The starting design is a 121-residue nanobody directed at a T9SS sorting signal type C domain-containing protein from an unclassified Flavobacterium. Every structure here is a prediction, and every effect on binding is judged from those predictions, with nothing measured.

Target sequence: TNPVFNSNQVIIYKNPSNDFVINTGNAIMSIVKVFDIRGRLIQEKKAINANHTIINVGDTNEVLLVQITSQDGVVVTKKVIR

Starting nanobody: QVQLQESGGGLVQPGGSLRLSCAASGRIFRRYPISWFRQAPGKEREFVAVAGLNDSENFYADSVQGRFTVSRDDAKNTVYLQMNSLKPEDTAVYYCAILGVRTYGGDGNYWGQGTQVTVSS

Residues are numbered sequentially along each chain, not by an antibody scheme.

The nanobody sits with its framework against the target's I37–G39 loop. Framework F37 covers R38 and G39, while F47 lies against I37 and L65 and shares a backbone hydrogen bond with I37. Binder E44 forms salt bridges with target R38 and R40, and binder R45 hydrogen-bonds to the R38 backbone. Binder Y60 and D62 hold target K79.

In CDR1, Y32 and P33 rest on target V75. In CDR2, E57 reaches target N6 and S7, and F59 spans L65 and T77–K79. CDR3 meets target I31, K33, F35, G39 and Q67. Each step mutates the baseline, the best design so far, and is compared with it.

## Step 1: P33L

With P33L, predicted binding drops sharply. The CDR1 proline rests on target V75, and with leucine there the model cannot place the nanobody reliably. Leucine is also hydrophobic, so the problem may be its greater reach or the loss of proline's backbone constraint.

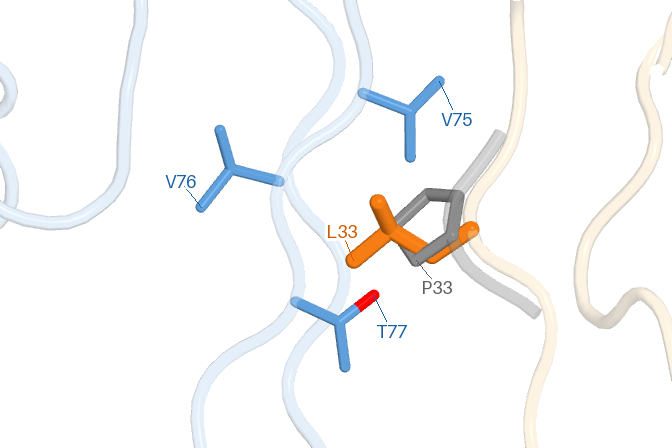
P33L laid onto the baseline pose near target V75, V76 and T77, with the old side chain gray, the new one orange and target residues blue. The close-ups each come from a single predicted structure, whose polar contacts are dashed; some don't hold up in repeat predictions, and the text doesn't count them.

## Step 2: P33V+E57Q

On this prediction, P33V+E57Q would make binding weaker. Binder V33 still meets target V75, but Q57 only rests against S7, giving up glutamate's contact with N6 and its hydrogen bond to the S7 backbone. Elsewhere, binder Y32 leaves V75 and N109 loses its bond to G39. Binder D107 gains a salt bridge with target K33 but also approaches the like-charged target E44. Either mutation could be responsible.

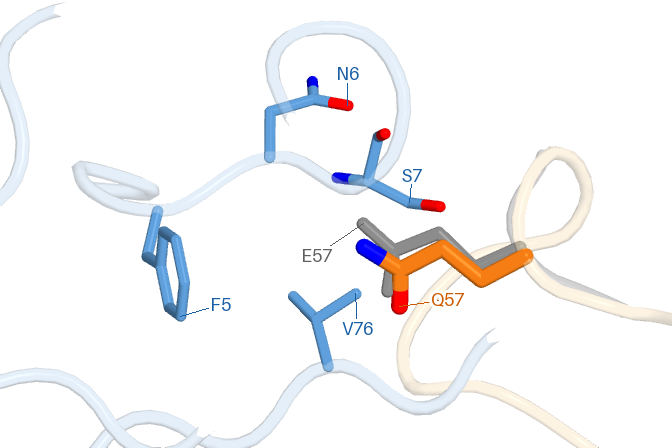
E57Q beside target F5, N6, S7 and V76.

## Step 3: F59D

The model suggests that F59D has little effect on binding. The CDR2 phenylalanine covers target L65 and T77–K79, whereas aspartate touches only K79 and hydrogen-bonds to its backbone. A polar bond beside the lysines may offset the lost nonpolar contact. The baseline keeps F59.

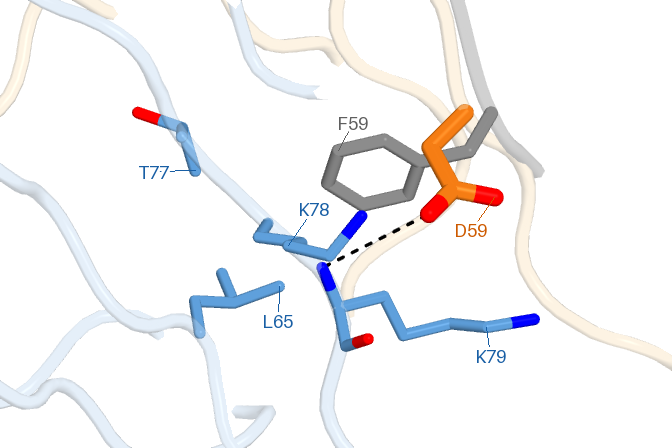
F59D with target L65, T77, K78 and K79.

## Step 4: N58T+T103I

With N58T+T103I in place, the modelled nanobody binds less well. Neither CDR2 position 58 nor CDR3 position 103 keeps a consistent hold on the target, before or after. The backbone of binder S56 even gains a hydrogen bond to target S7, and E57 reaches V76, so the contacts do not explain the loss.

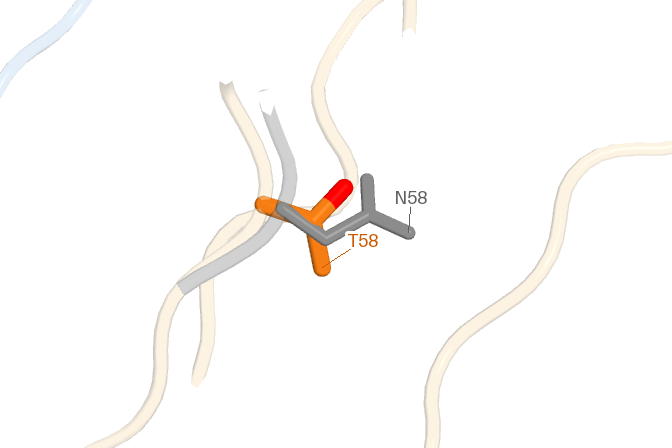
N58T, with no target residue near enough to draw.

## Step 5: E57D

With E57D, computed binding comes out stronger than for the baseline. Glutamate lies against target N6 and S7 and bonds to the S7 backbone, while aspartate sits against S7 and hydrogen-bonds to the serine itself. The shorter side chain keeps the charge with less flexibility, which probably suits this small polar partner. E57D joins the baseline.

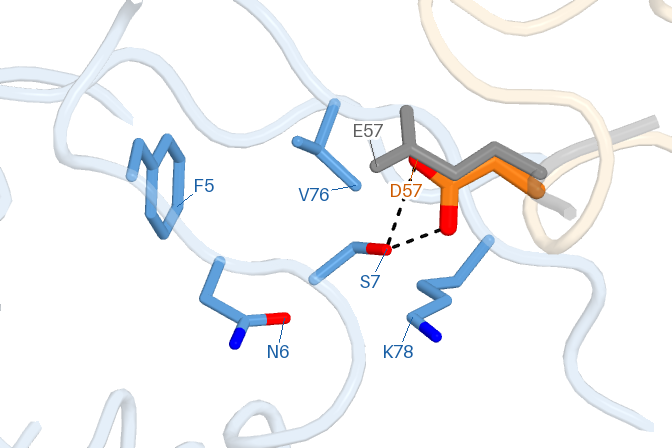
E57D among target F5, N6, S7, V76 and K78.

## Step 6: S56A

After S56A, predicted binding holds steady. The CDR2 serine only grazes target S7 and N8, and alanine grazes S7 alone. The hydroxyl appears to contribute little, and the baseline is unchanged.

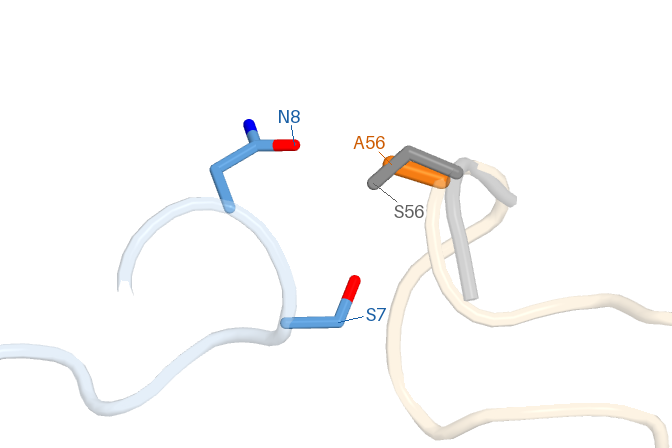
S56A next to target S7 and N8.

## Step 7: R30K

By this prediction, R30K would leave binding about the same. Neither side chain at this CDR1 position makes lasting contact with the target, and the swap preserves the positive charge. It is not carried forward.

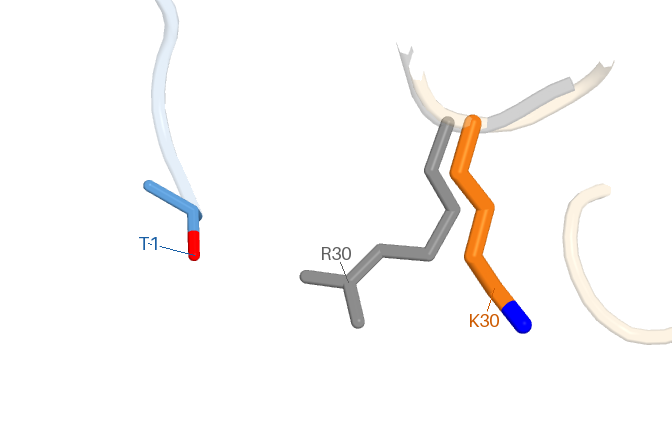
R30K with target T1.

## Step 8: P33W

From what the model says, P33W likely diminishes binding greatly. Proline's contact with target V75 gives way to a complex with no dependable arrangement. As with leucine, a larger hydrophobic side chain does not substitute for the compact ring, perhaps because there is little room against this strand.

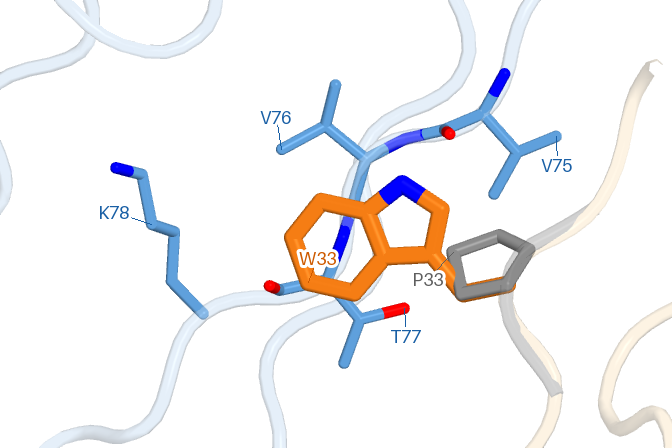
P33W laid onto the baseline pose by target V75, V76, T77 and K78.

## Step 9: P33S+L99Y

Carrying P33S+L99Y, the nanobody is expected to bind far worse. In the baseline, P33 meets target V75, while CDR3 L99 lies against F35 and bonds to Q67 through its backbone. The variant has no trustworthy docked structure. Tyrosine may crowd the site by F35, but this step cannot separate that from the loss of proline.

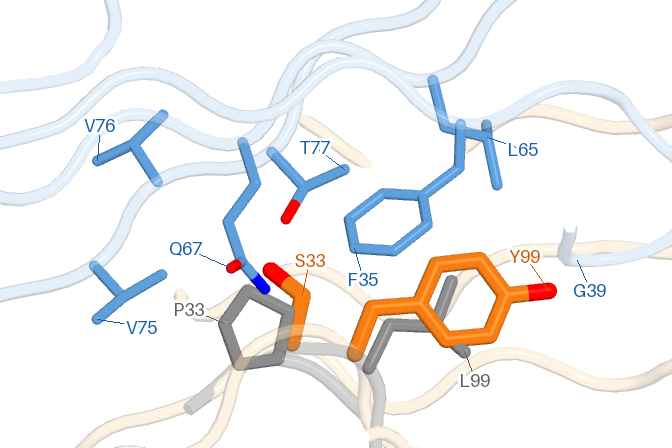
P33S+L99Y with target F35, G39, L65, Q67 and V75–T77.

## Step 10: S56L+N109L

With S56L+N109L, modelled binding comes out much weaker than for the baseline. Binder L56 loses serine's light touch on target S7 and N8. In CDR3, L109 lies against target G39, but its side chain cannot make asparagine's hydrogen bond to that backbone. Binder R102 also leaves I31, while L99 gains L65. The lost bond is a plausible cause, though neither mutation is isolated.

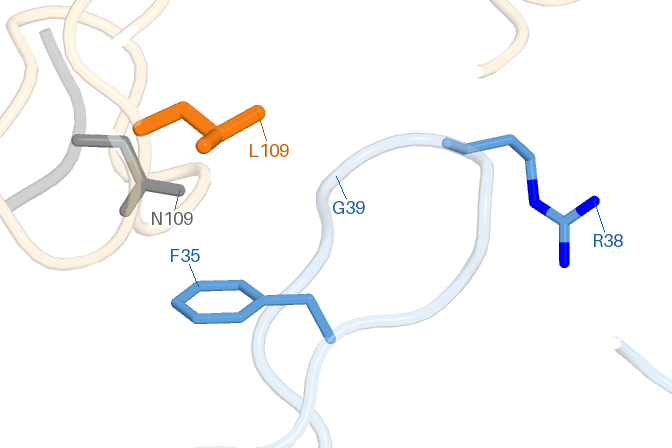
N109L beside target F35, R38 and G39.

## Step 11: R30S+S56Q

With R30S+S56Q, binding is essentially unchanged in the model. Binder position 30 stays out of steady contact, while Q56 reaches far enough to hydrogen-bond to target N8. The bond brings no net gain, possibly because exposed amides are already well satisfied by water. Neither mutation is kept.

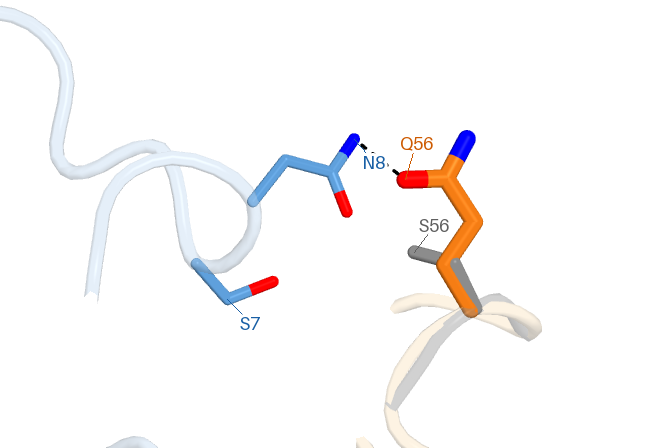
S56Q with target S7 and N8.

## Step 12: P33S

On this prediction, P33S alone would weaken binding. Serine only brushes target V75 and T77, where proline rests firmly on V75, and an added backbone hydrogen bond from binder R45 to target R38 does not compensate. Small size is apparently not enough without proline's nonpolar ring or rigidity. The loss is milder than in step 9, which suggests that L99Y adds harm there.

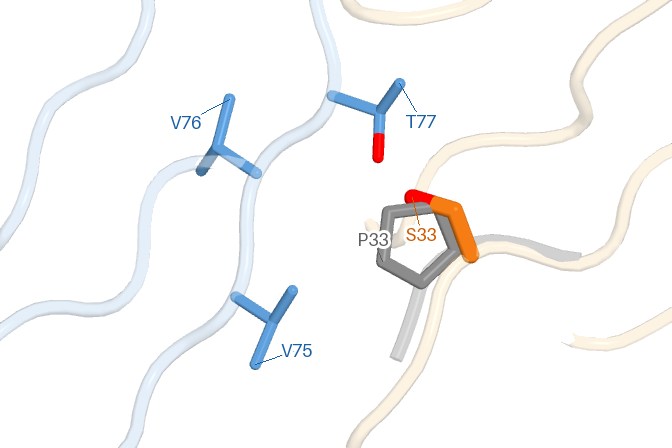
P33S near target V75, V76 and T77.

## Step 13: R30K+Y32G

The model indicates that R30K+Y32G likely reduces binding. Binder K30 makes no stable contact, G32 keeps only a trace of tyrosine's contact with target V75, and N109 loses its bond to G39. Since R30K alone is neutral on this baseline, Y32G is the probable cause. Glycine uncovers the valine and may also loosen CDR1.

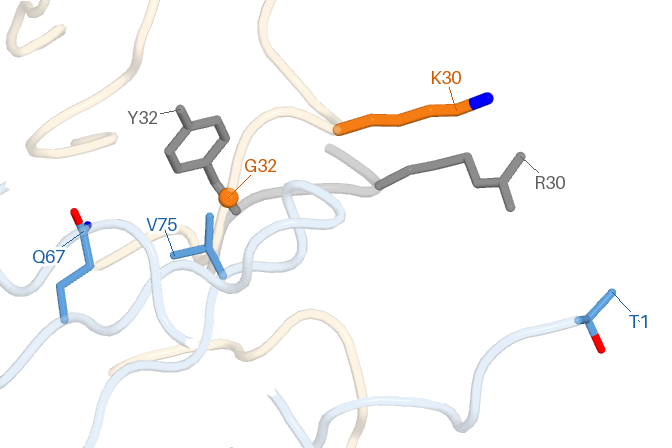
R30K+Y32G with target T1, Q67 and V75.

## Step 14: S56P+F59L

With S56P+F59L in place, the nanobody is predicted to bind better. Binder P56 skims target S7 and N8 much as serine does. L59 keeps T77–K79 but gives up L65, and D57 gains contact with V76. Proline may steady CDR2, or the smaller leucine may let it settle against the strand, but their shares are unknown. Both join the baseline.

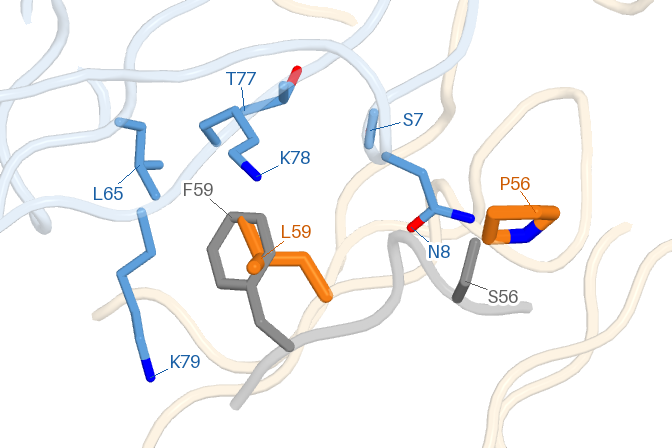
S56P+F59L with target S7, N8, L65 and T77–K79.

## Step 15: Y32D+P33R

With Y32D+P33R, computed binding comes out far below the baseline. Both original residues cover target V75, and without them the model settles on no reliable complex. Two charged side chains are probably a poor match for this nonpolar spot, and the proline constraint is lost as well.

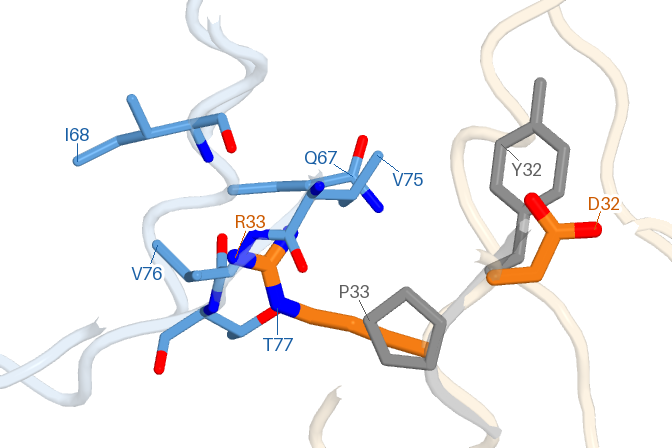
Y32D+P33R laid onto the baseline pose near target Q67, I68 and V75–T77.

## Step 16: P56I+V101A

After P56I+V101A, predicted binding rises. Binder I56 lies against target N6 and N8, where proline makes only glancing contact with S7 and N8. CDR3 position 101 has no persistent contact in either form, and R102 lets go of target I31.

Isoleucine's fuller contact is the visible gain, although V101A could act indirectly. Hydrophobicity alone is an unlikely explanation, since L56 makes no such contact in step 10, albeit in a different background. Both mutations join the baseline.

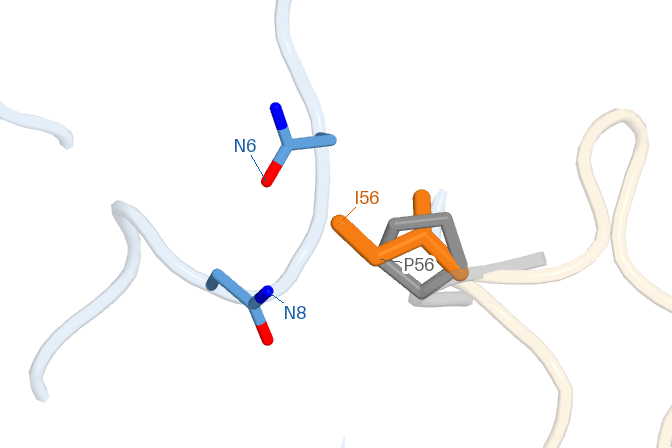
P56I beside target N6 and N8.

## Step 17: L53P+L99P

On this prediction, L53P+L99P would make binding much weaker. CDR2 L53 only grazes target V75, but L99 lies against F35 and bonds to Q67 through its backbone. The variant cannot be docked with confidence. Proline has no backbone NH and restricts loop shape, so it could disrupt the Q67 bond, distort CDR2, or both.

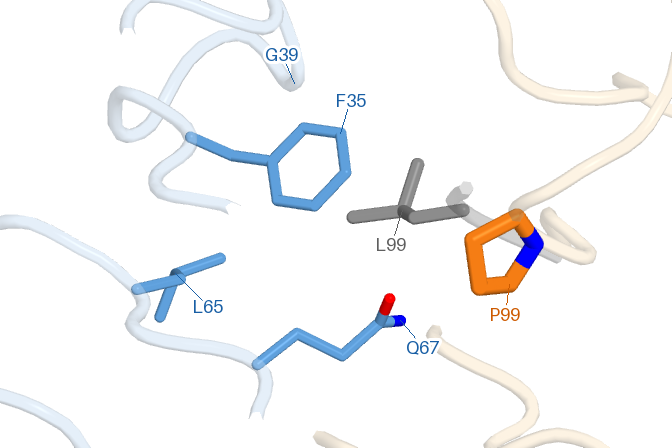
L99P laid onto the baseline pose with target F35, G39, L65 and Q67.

## Step 18: P33G+D57L

According to the model, P33G+D57L likely diminishes binding severely. Binder G33 no longer holds target V75. L57 keeps contact with V76 but loses N6 and aspartate's hydrogen bonds to S7 and its backbone, while I56 slips off N8. CDR1 and CDR2 both lose contacts, so the drop cannot be assigned to one mutation.

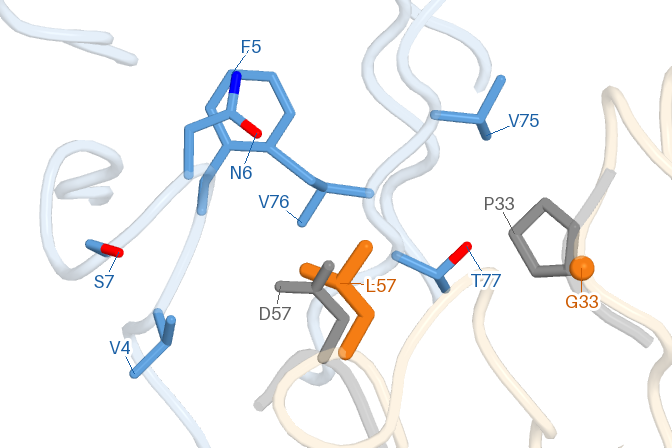
P33G+D57L with target V4–S7 and V75–T77.

## Step 19: L53R+L99M

With L53R+L99M in place, the nanobody is expected to bind about as well. Binder R53 gives up a marginal contact with target V75. M99 preserves the contact with F35 and the backbone bond to Q67, and also reaches G39. Flexible, nonpolar methionine seems able to stand in for leucine, but the baseline stays as it is.

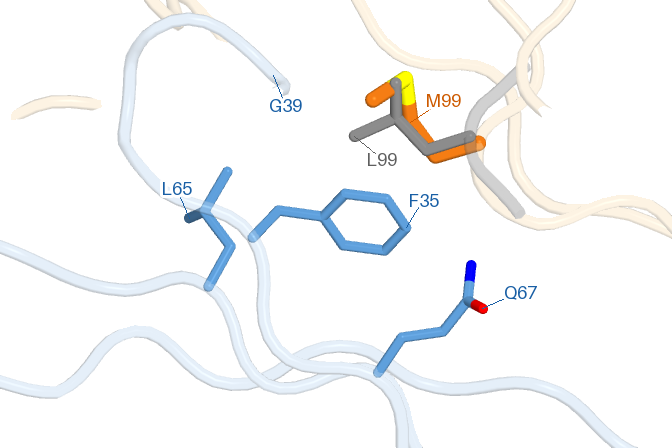
L99M with target F35, G39, L65 and Q67.

## The resulting design

The best design is the one from step 16, which differs from the start by S56I+E57D+F59L+V101A. Its predicted binding is far better than the starting design's, and its interface is modelled with confidence.

Final nanobody: QVQLQESGGGLVQPGGSLRLSCAASGRIFRRYPISWFRQAPGKEREFVAVAGLNDIDNLYADSVQGRFTVSRDDAKNTVYLQMNSLKPEDTAVYYCAILGARTYGGDGNYWGQGTQVTVSS

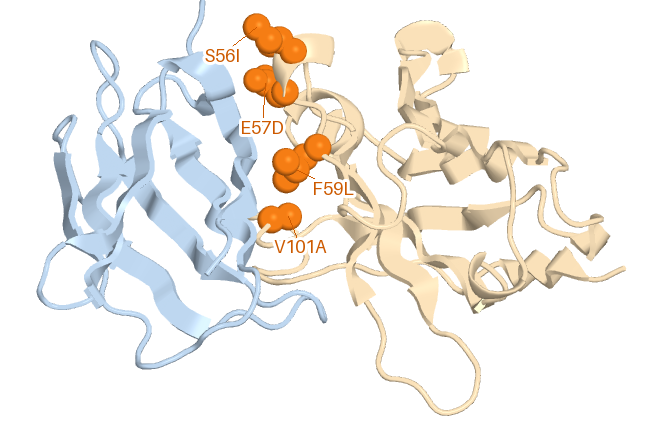
The whole final complex, with the target pale blue, the nanobody pale orange and side chains that differ from the start as orange spheres.

## What the target wants

The predictions favor keeping binder Y32 and P33 over target V75. Every variant that replaces P33 fares worse, whether the new residue is small, bulky or charged, and replacing Y32 also appears costly.

In CDR2, they favor a short acidic residue at 57 that hydrogen-bonds to target S7, and E57D is the only gain isolated to one mutation. Isoleucine at 56 against N6 and N8, and leucine at 59 along T77–K79, belong to the best combination, though each arrives with a partner mutation. Position 59 does not appear to need an aromatic ring.

In CDR3, they favor leucine or methionine at 99 against target F35, with the backbone bonds from 99 to Q67 and from G100 to K33 intact. Asparagine at 109 is worth keeping for its bond to G39. Binder position 30 appears tolerant, but N58T+T103I shows that residues without target contacts can still matter.

The framework contacts persist but are untested by mutation: aromatic F37 and F47 on the target's I37–G39 loop, E44 and R45 at R38, and Y60 and D62 at K79. Around that core, the predictions argue against charge or glycine facing V75, tyrosine or proline at 99, and leucine in place of the hydrogen-bonding residues at 57 and 109, with the caveat that these warnings come from paired mutations.